The target is a YopX protein domain-containing protein from Acidaminococcaceae.

Target sequence: MVKVKAKDKECWKIWHYGTMESPSVMKVNGCSVAVVPRTVCESTGLTCKGREVYENDWLAVEGDGETHKFLVAWGETEFRAFEDETISYDLQNVLKSKTCRIIGNLYD

Starting nanobody, numbered sequentially along the chain: EVQLVESGGGLVQAGGSLGLSCSASGLIDTIKAMGWYRQAPGKQREFVARIIAEDYTLYADTVKGRFTISRDNAKNTVYLQMNSLKPEDTAVYYCSSRGLGNKEYWGQGTLVTVSS

Modelled complex:
Amino acid sequence: MVKVKAKDKECWKIWHYGTMESPSVMKVNGCSVAVVPRTVCESTGLTCKGREVYENDWLAVEGDGETHKFLVAWGETEFRAFEDETISYDLQNVLKSKTCRIIGNLYD
Amino acid sequence: EVQLVESGGGLVQAGGSLGLSCSASGLIDTIKAMGWYRQAPGKQREFVARIIAEDYTLYADTVKGRFTISRDNAKNTVYLQMNSLKPEDTAVYYCSSRGLGNKEYWGQGTLVTVSS
């Protein structure tokens, strides 16, 4: 089963982590939890400093005195790191940066 | 299960405009993203545009500035407005969606022909 996270149906501040039982219900530590289906984000299977990276996460990388921000999203055949509407990079390469960190998610 | 139906294809002269639409039905609450791909004869299918959540848009470099993707959540419909069309835009355009469980759904396609 694919690992996912999704927003709690009643409280949008809460992310649940687990697997899907149905389109609107997740299994979280043996319990069924109602979630918002559109907010389901799949795990990429990759980590950033030990934290699992999910679809629609925002990554930040420091370079040349600037913070560069990337959206984790599905490209053509794999998850990629998008810097803008068109420019994307290999996600594993971005995650290798010593300054890379997860700063949020699109549905926050 | 999600069904996607495209419409709006046709013949248009270079420099012209054409709008495509794609209506979604079925388990639509599970749809996370909708978009457009295209395939010209003898070529691999290529990404055109995608809309995530309410309004986060992605475009292929070859169409940026000329094509606009949008959606109407009340109608479960996504649109592709194509302006400044070129002969190389000639292709079958496919609506796509990505939902829960890595399920991808595709429409049957609509042909767009851009004549010189």
């Amino acid at each position: 089963m694919v690992k996912v996270k999704a927003k709690d149906k009643e409280c949008w501040k809460i992310w649940h982590y687990g697997t899907m039982e149905s389109p609107s219900v997740m299994k979280v530590n043996g319990c069924s939890v109602a979630v918002v289906p559109r907010t389901v984000c799949e795990s990429t299977g990759l980590t950033c400093k030990g934290r699992e990276v999910y679809e629609n996460d925002w990554l930040a990388v420091e370079g040349d005195g600037e913070t560069h921000k990337f959206l984790v999203a599905w490209g053509e055949t794999e998850f990629r790191a998008f810097e803008d509407e068109t420019i994307s990079y290999d996600l594993q390469n971005v995650l290798k940066s010593k300054t890379c960190r997860i700063i949020g998610n699109l549905y926050d | 299960e999600v069904q996607l139906v495209e419409s709006g294809g046709g013949l248009v002269q270079a420099g012209g405009s054409l709008g495509l639409s794609c209506s979604a039905s079925g388990l639509i609450d599970t749809i996370k993203a909708m978009g457009w791909y295209r395939q010209a004869p003898g070529k691999q299918r290529e990404f055109v545009a995608r809309i995530i959540a309410e309004d986060y848009t992605l475009y292929a470099d070859t169409v940026k500035g000329r094509f606009t993707i949008s959606r109407d959540n009340a109608k479960n419909t996504v649109y592709l407005q194509m302006n400044s069309l070129k002969p190389e835009d000639t292709a079958v355009y496919y609506c796509s969606s990505r939902g829960l469980g890595n399920k991808e759904y595709w429409g049957q396609g609509t042909l767009v022909t851009v004549s010189s």

All structures and binding effects described here are predicted by computation, not measured in a laboratory.

Trial 1 makes two changes to the starting nanobody, which is the first reference: Y to L at position 56 in CDR2 and L to F at position 100 in CDR3. Y56 rests against target W58 and L71, and L100 against target M20, P23 and V40. With both changes in place, predicted binding falls sharply. The variant cannot be placed reliably on the target. Losing the aromatic ring beside W58 may be responsible, but this trial cannot separate the changes. Neither is kept.

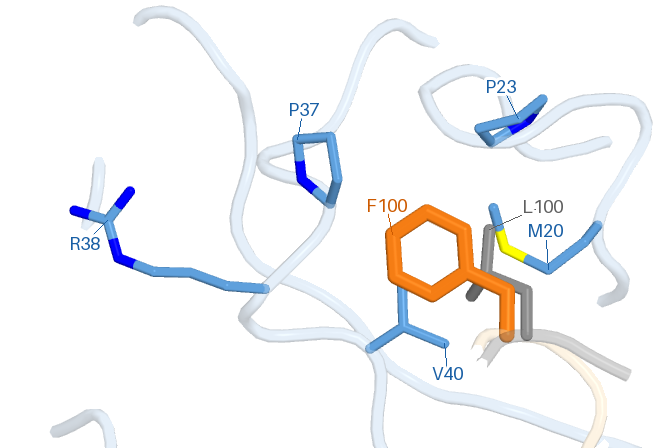
L to F at position 100 near target M20, P23 and V40, with the old side chain gray, the new one orange and target residues blue. Each close-up shows one of several predicted models, with close polar atoms joined by dashes; a bond that most other predictions lack is treated as absent in the text.

Trial 2 changes T to I at position 57 and Y to A at position 59, both in CDR2. T57 hydrogen-bonds to target E85, while Y59 lies against E85 and pairs with it backbone to backbone. Per the model, the changes probably do not alter affinity appreciably. I57 only grazes E85, but A59 preserves the backbone hydrogen bond, which suggests that this link matters more than either original side chain. The reference stays.

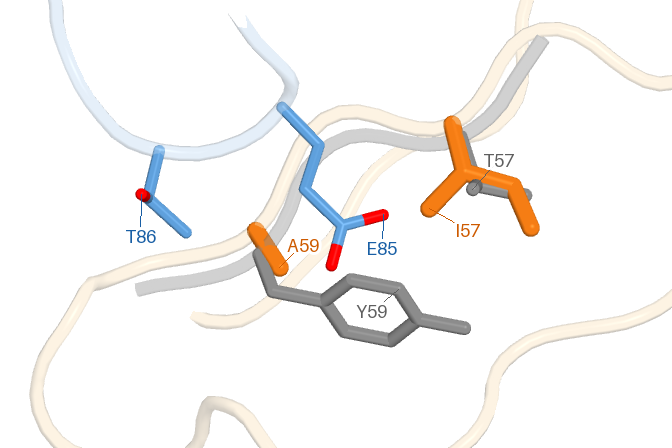
T to I at position 57 and Y to A at position 59, with target E85 and T86.

Trial 3 changes R to M at position 98 and N to H at position 102, both in CDR3. R98 forms salt bridges with target E42 and E55 and touches target W74 and F79, while the backbone of N102 hydrogen-bonds to E42. For binding to the target, the pair is predicted to be beneficial. M98 gives up the salt bridges but stays against W74. H102 hydrogen-bonds to E55 and meets W74 and F79, and binder K32 gains a hydrogen bond to the backbone of target V40. Histidine, being both polar and aromatic, appears to take over part of the arginine's role, although neither change can be credited alone. Both enter the reference.

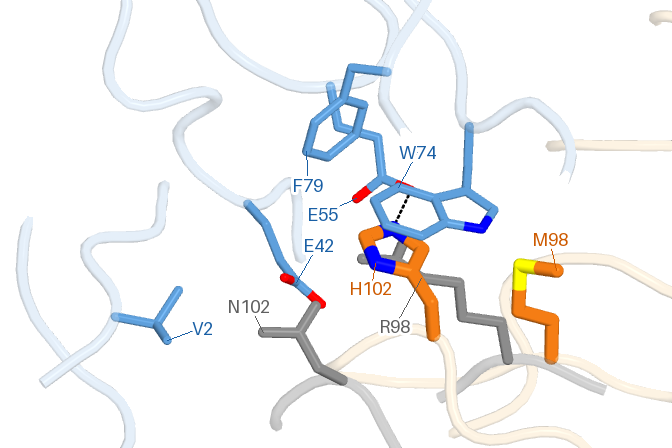
R to M at position 98 and N to H at position 102, with target E42, E55, W74 and F79.

Trial 4 changes G to P at position 101 in CDR3, where the glycine backbone hydrogen-bonds to target E42. If this change is made, binding is expected to be poorer. P101 hardly reaches E42, and binder H102 loses its hydrogen bond to target E55. Proline has no amide hydrogen to donate and restricts the loop's shape, costs that probably outweigh the contacts gained elsewhere. Glycine is retained.

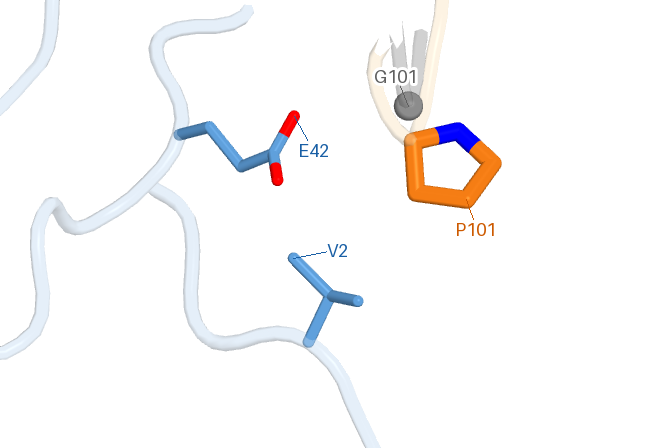
G to P at position 101, with target V2 and E42.

Trial 5 changes L to F at position 100, this time alone. In the current reference, L100 touches target M20 and E42. Against the reference, the variant likely wins on modelled binding. F100 holds those contacts and adds target V40, so the larger ring seems to cover this partly hydrophobic surface better. Elsewhere, binder K64 gains a hydrogen bond to the backbone of target D84, and binder Y59 no longer rests against target E85. The result points to position 56 as the problem in trial 1, though the surrounding sequence differs. F100 is carried forward.

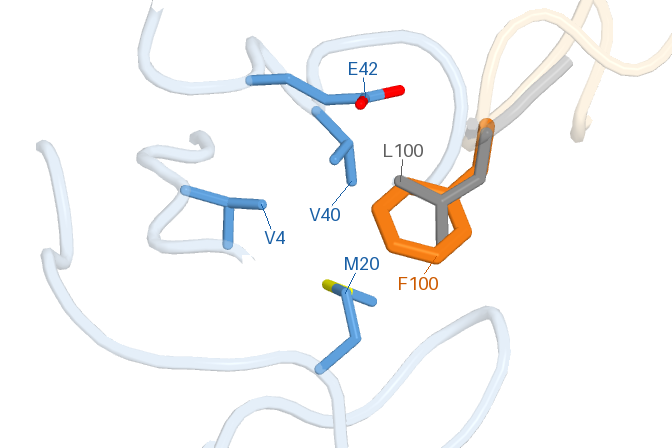
L to F at position 100, with target V4, M20, V40 and E42.

Trial 6 evaluates L to F at position 58 in CDR2, where leucine sits against target F82 and E85. The resulting nanobody is predicted to bind about as tightly as the reference. F58 still meets F82 but leaves E85. Binder A53 and Y59 pick up contacts with target L106 and E85, respectively, while binder K64 loses its bond to target D84. One hydrophobic side chain apparently serves as well as the other here, and L58 stays.

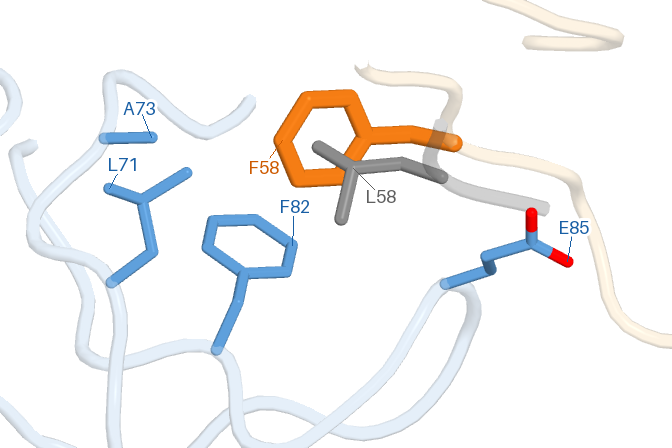
L to F at position 58, with target L71, A73, F82 and E85.

Trial 7 changes G to Y at position 101 and H to Y at position 102. G101 bonds through its backbone to target E42, while H102 bonds to target E55 and lies against W74 and F79. With the tyrosines in place, computed binding drops steeply, and no dependable bound arrangement emerges. The added bulk may not fit where CDR3 approaches the target so closely, but either change could be the cause. Both are discarded.

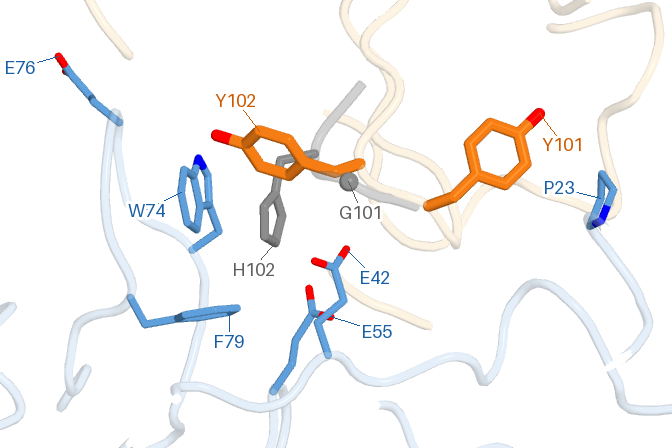
G to Y at position 101 and H to Y at position 102, overlaid on the reference pose near target E42, E55, W74 and F79.

Trial 8 changes L to S at position 58, replacing the side chain that touches target F82 and E85. Per the model, serine probably lowers affinity greatly. The complex is too uncertain for new contacts to be read. Since phenylalanine is tolerated here, the likely difficulty is that a small polar group cannot cover F82. The reference is unchanged.

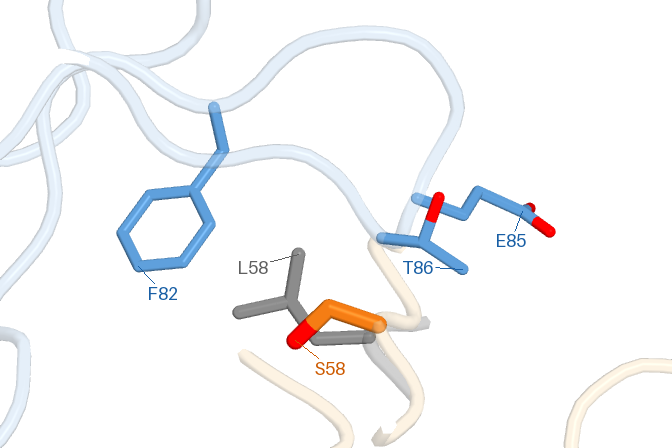
L to S at position 58, overlaid on the reference pose near target F82, E85 and T86.

Trial 9 changes R to H at position 50 in CDR2 and F to R at position 100. R50 hydrogen-bonds to the backbone of target W74, and F100 covers target M20, V40 and E42. For predicted binding, the combination is very harmful, leaving no trustworthy model of the complex. Histidine may be too short to reach the W74 backbone, and a charged arginine may suit M20 and V40 poorly. The two effects cannot be told apart, and neither change is kept.

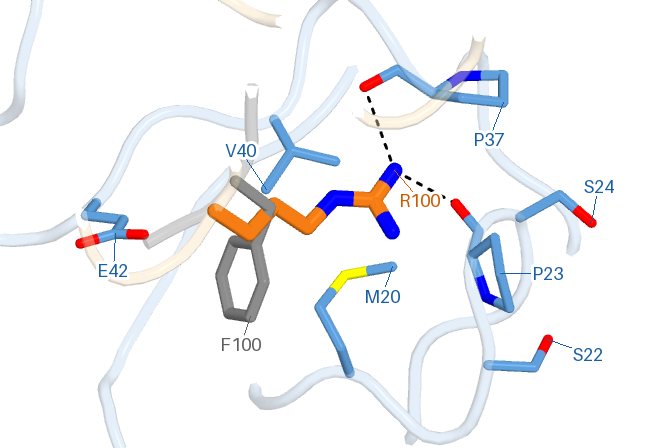
F to R at position 100, with target M20, P23, V40 and E42.

Trial 10 changes L to D at position 58, again beside target F82 and E85. If aspartate is introduced, binding is expected to be far poorer. As with serine, the nanobody finds no well-defined placement. Both results suggest that F82 needs a hydrophobic partner, and aspartate may also be repelled by E85. Leucine remains.

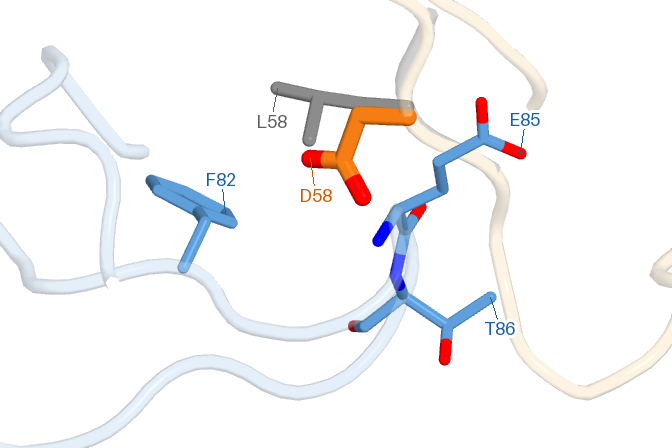
L to D at position 58, overlaid on the reference pose near target F82, E85 and T86.

Trial 11 changes D to T at position 29 in CDR1 and A to L at position 53 in CDR2. D29 shares a backbone hydrogen bond with target R38, and A53 touches target Y107. Against the reference, the pair likely loses on modelled binding by a wide margin. The nanobody docks differently, with T29 bonding to target E85 and L53 meeting target L106. These new contacts belong to a rearranged interface, perhaps because leucine does not fit where alanine does, although position 29 may also contribute. Both changes are dropped.

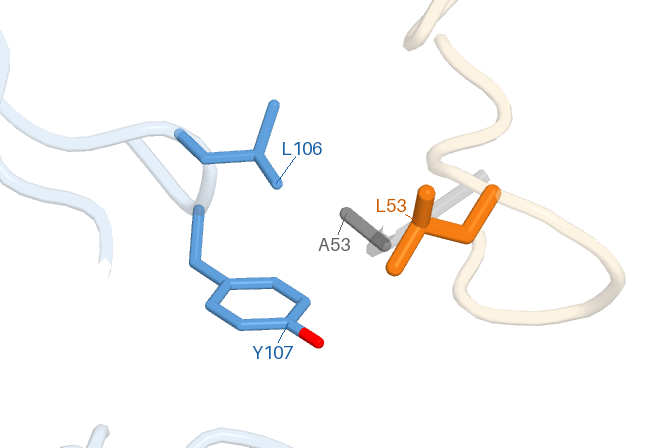
A to L at position 53, with target L106 and Y107.

Trial 12 evaluates A to P at position 53 with Y to F at position 59. A53 lies against target Y107, and Y59 pairs with the backbone of target E85. The resulting nanobody is predicted to bind far more loosely than the reference, and its position on the target is unresolved. Position 59 accepts alanine in trial 2, so distortion of CDR2 by proline is the more plausible cause, though it is not tested alone. The reference stands.

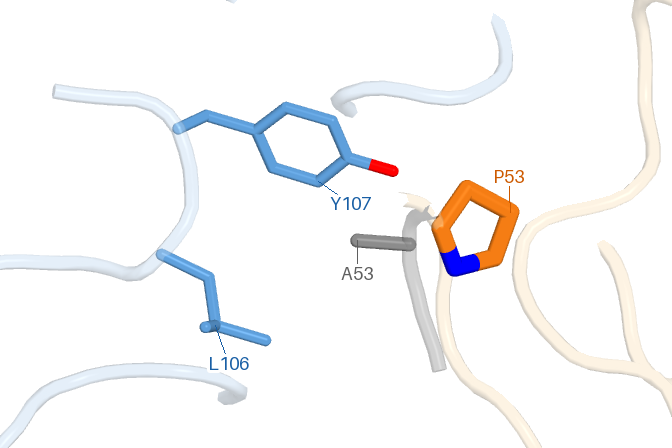
A to P at position 53, overlaid on the reference pose near target L106 and Y107.

Trial 13 changes I to R at position 31 in CDR1, where isoleucine only brushes target R38. With arginine in place, predicted binding falls a long way. R31 has just as little contact with R38, while binder K32 loses its contact with R38 and binder K64 its bond to target D84. These small shifts do not explain so large an effect. Repulsion from R38 or a disturbed loop is possible. I31 is retained.

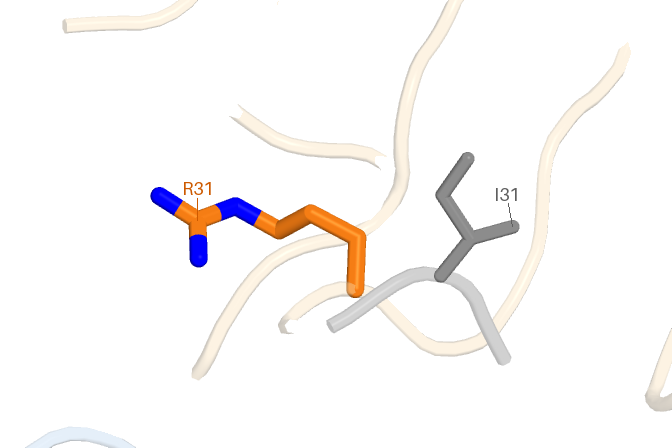
I to R at position 31, with no target residue near enough to be drawn.

Trial 14 changes K to R at position 32 in CDR1 and G to F at position 101. K32 touches target R38, bonds to the backbone of target V40 and forms salt bridges with target E42 and E55. G101 also bonds to E42. Per the model, the changes probably lower affinity severely. R32 keeps the lysine's other partners but loses E42. F101 lies against target V2, M20 and E42 without the backbone bond, and binder F100 trades E42 for target P23 and P37. Extra nonpolar contact apparently cannot compensate for stripping E42 of these polar partners. Neither change is kept.

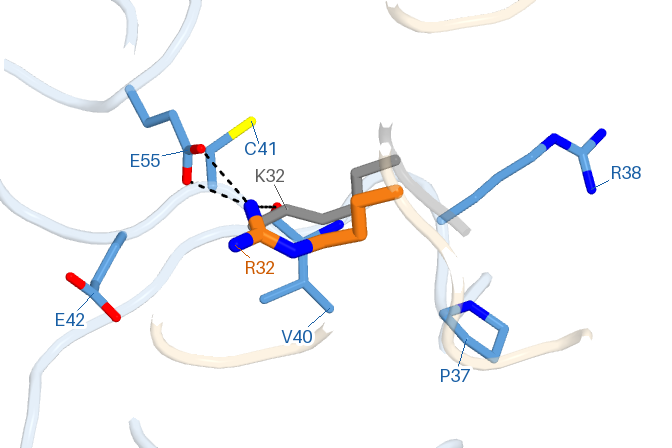
K to R at position 32, with target R38, V40, E42 and E55.

Trial 15 changes H to G at position 102, removing the ring that bonds to target E55 and rests on W74 and F79. For binding, the change is computed to be highly damaging, and no reliable complex is obtained. This single change suggests that the histidine is an important anchor, although glycine may also make the loop too flexible. H102 stays.

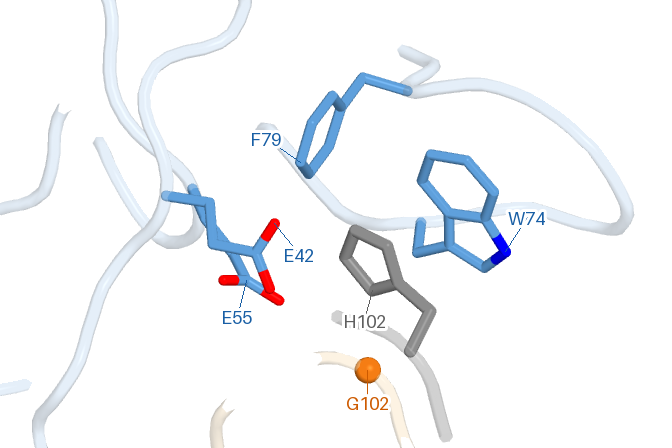
H to G at position 102, overlaid on the reference pose near target E42, E55, W74 and F79.

Trial 16 changes L to F at position 58 and Y to N at position 59. L58 touches target F82 and E85, and Y59 pairs with the E85 backbone. If both changes are made, binding is expected to be better. F58 sits against target A73 and F82, while N59 keeps the backbone pairing and adds a hydrogen bond to target T86. Binder D61 also reaches T86, though binder K64 loses its bond to target D84. Because F58 alone makes little difference to the same reference in trial 6, the gain probably depends on the small polar asparagine, by itself or together with F58. Both enter the reference.

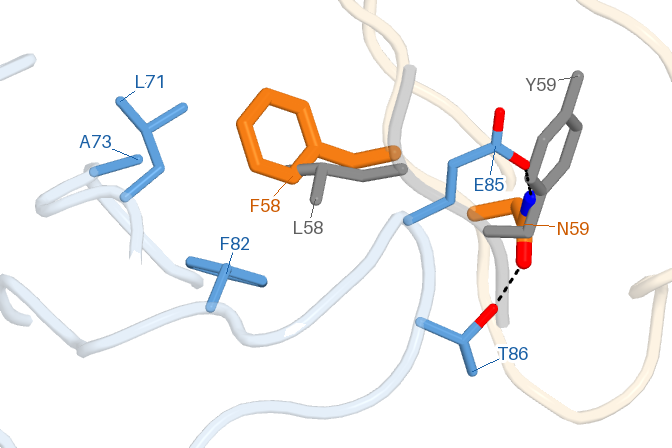
L to F at position 58 and Y to N at position 59, with target A73, F82, E85 and T86.

Trial 17 changes M to Y at position 98, where methionine lies against target W74. Against the reference, tyrosine likely wins on predicted binding. Y98 also meets W74, and binder H102 gains a hydrogen bond to target E42. A rigid aromatic ring may complement tryptophan better than flexible methionine does, and may help position the histidine. Y98 is kept.

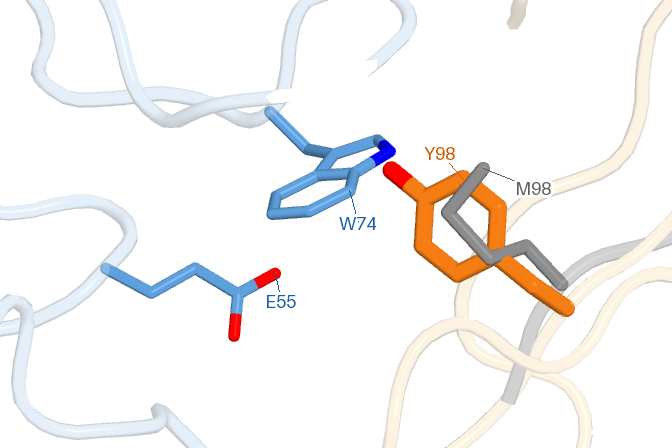
M to Y at position 98, with target E55 and W74.

The best design overall thus carries F58, N59, Y98, F100 and H102. It is predicted to bind far better than the starting nanobody, and its interface is modelled with confidence.

Final sequence: EVQLVESGGGLVQAGGSLGLSCSASGLIDTIKAMGWYRQAPGKQREFVARIIAEDYTFNADTVKGRFTISRDNAKNTVYLQMNSLKPEDTAVYYCSSYGFGHKEYWGQGTLVTVSS

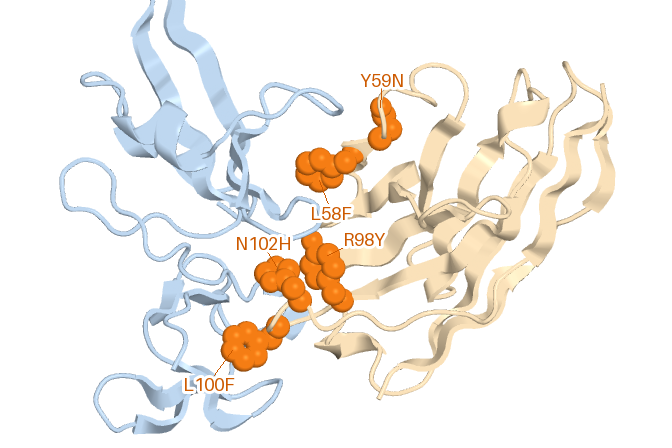
The whole final complex, with the target pale blue, the binder pale orange and the side chains that differ from the start shown as orange spheres.

The predictions favor a binder that gives target E42 and E55 polar partners and covers the nearby nonpolar surface with rings. Binder K32 supplies the salt bridges, G101 a backbone hydrogen bond, and H102 both hydrogen bonds and contact with target W74 and F79. Tyrosine at position 98 suits target W74, and phenylalanine at position 100 suits the patch around target M20.

In CDR2, the predictions favor a sizeable hydrophobic residue at position 58 against target F82, best of those tried as phenylalanine alongside N59, which bonds to target E85 and T86. Binder R50 against the target backbone at W74 and G75, a small A53 against target Y107 and an aromatic Y56 against target W58 and L71 also seem worth preserving, although the evidence comes only from paired changes. The changes to avoid are serine or aspartate at position 58, arginine at 31, proline at 101 and glycine at 102, and, less certainly, bulky rings at 101. Added contact is not expected to help when it costs E42 its polar partners.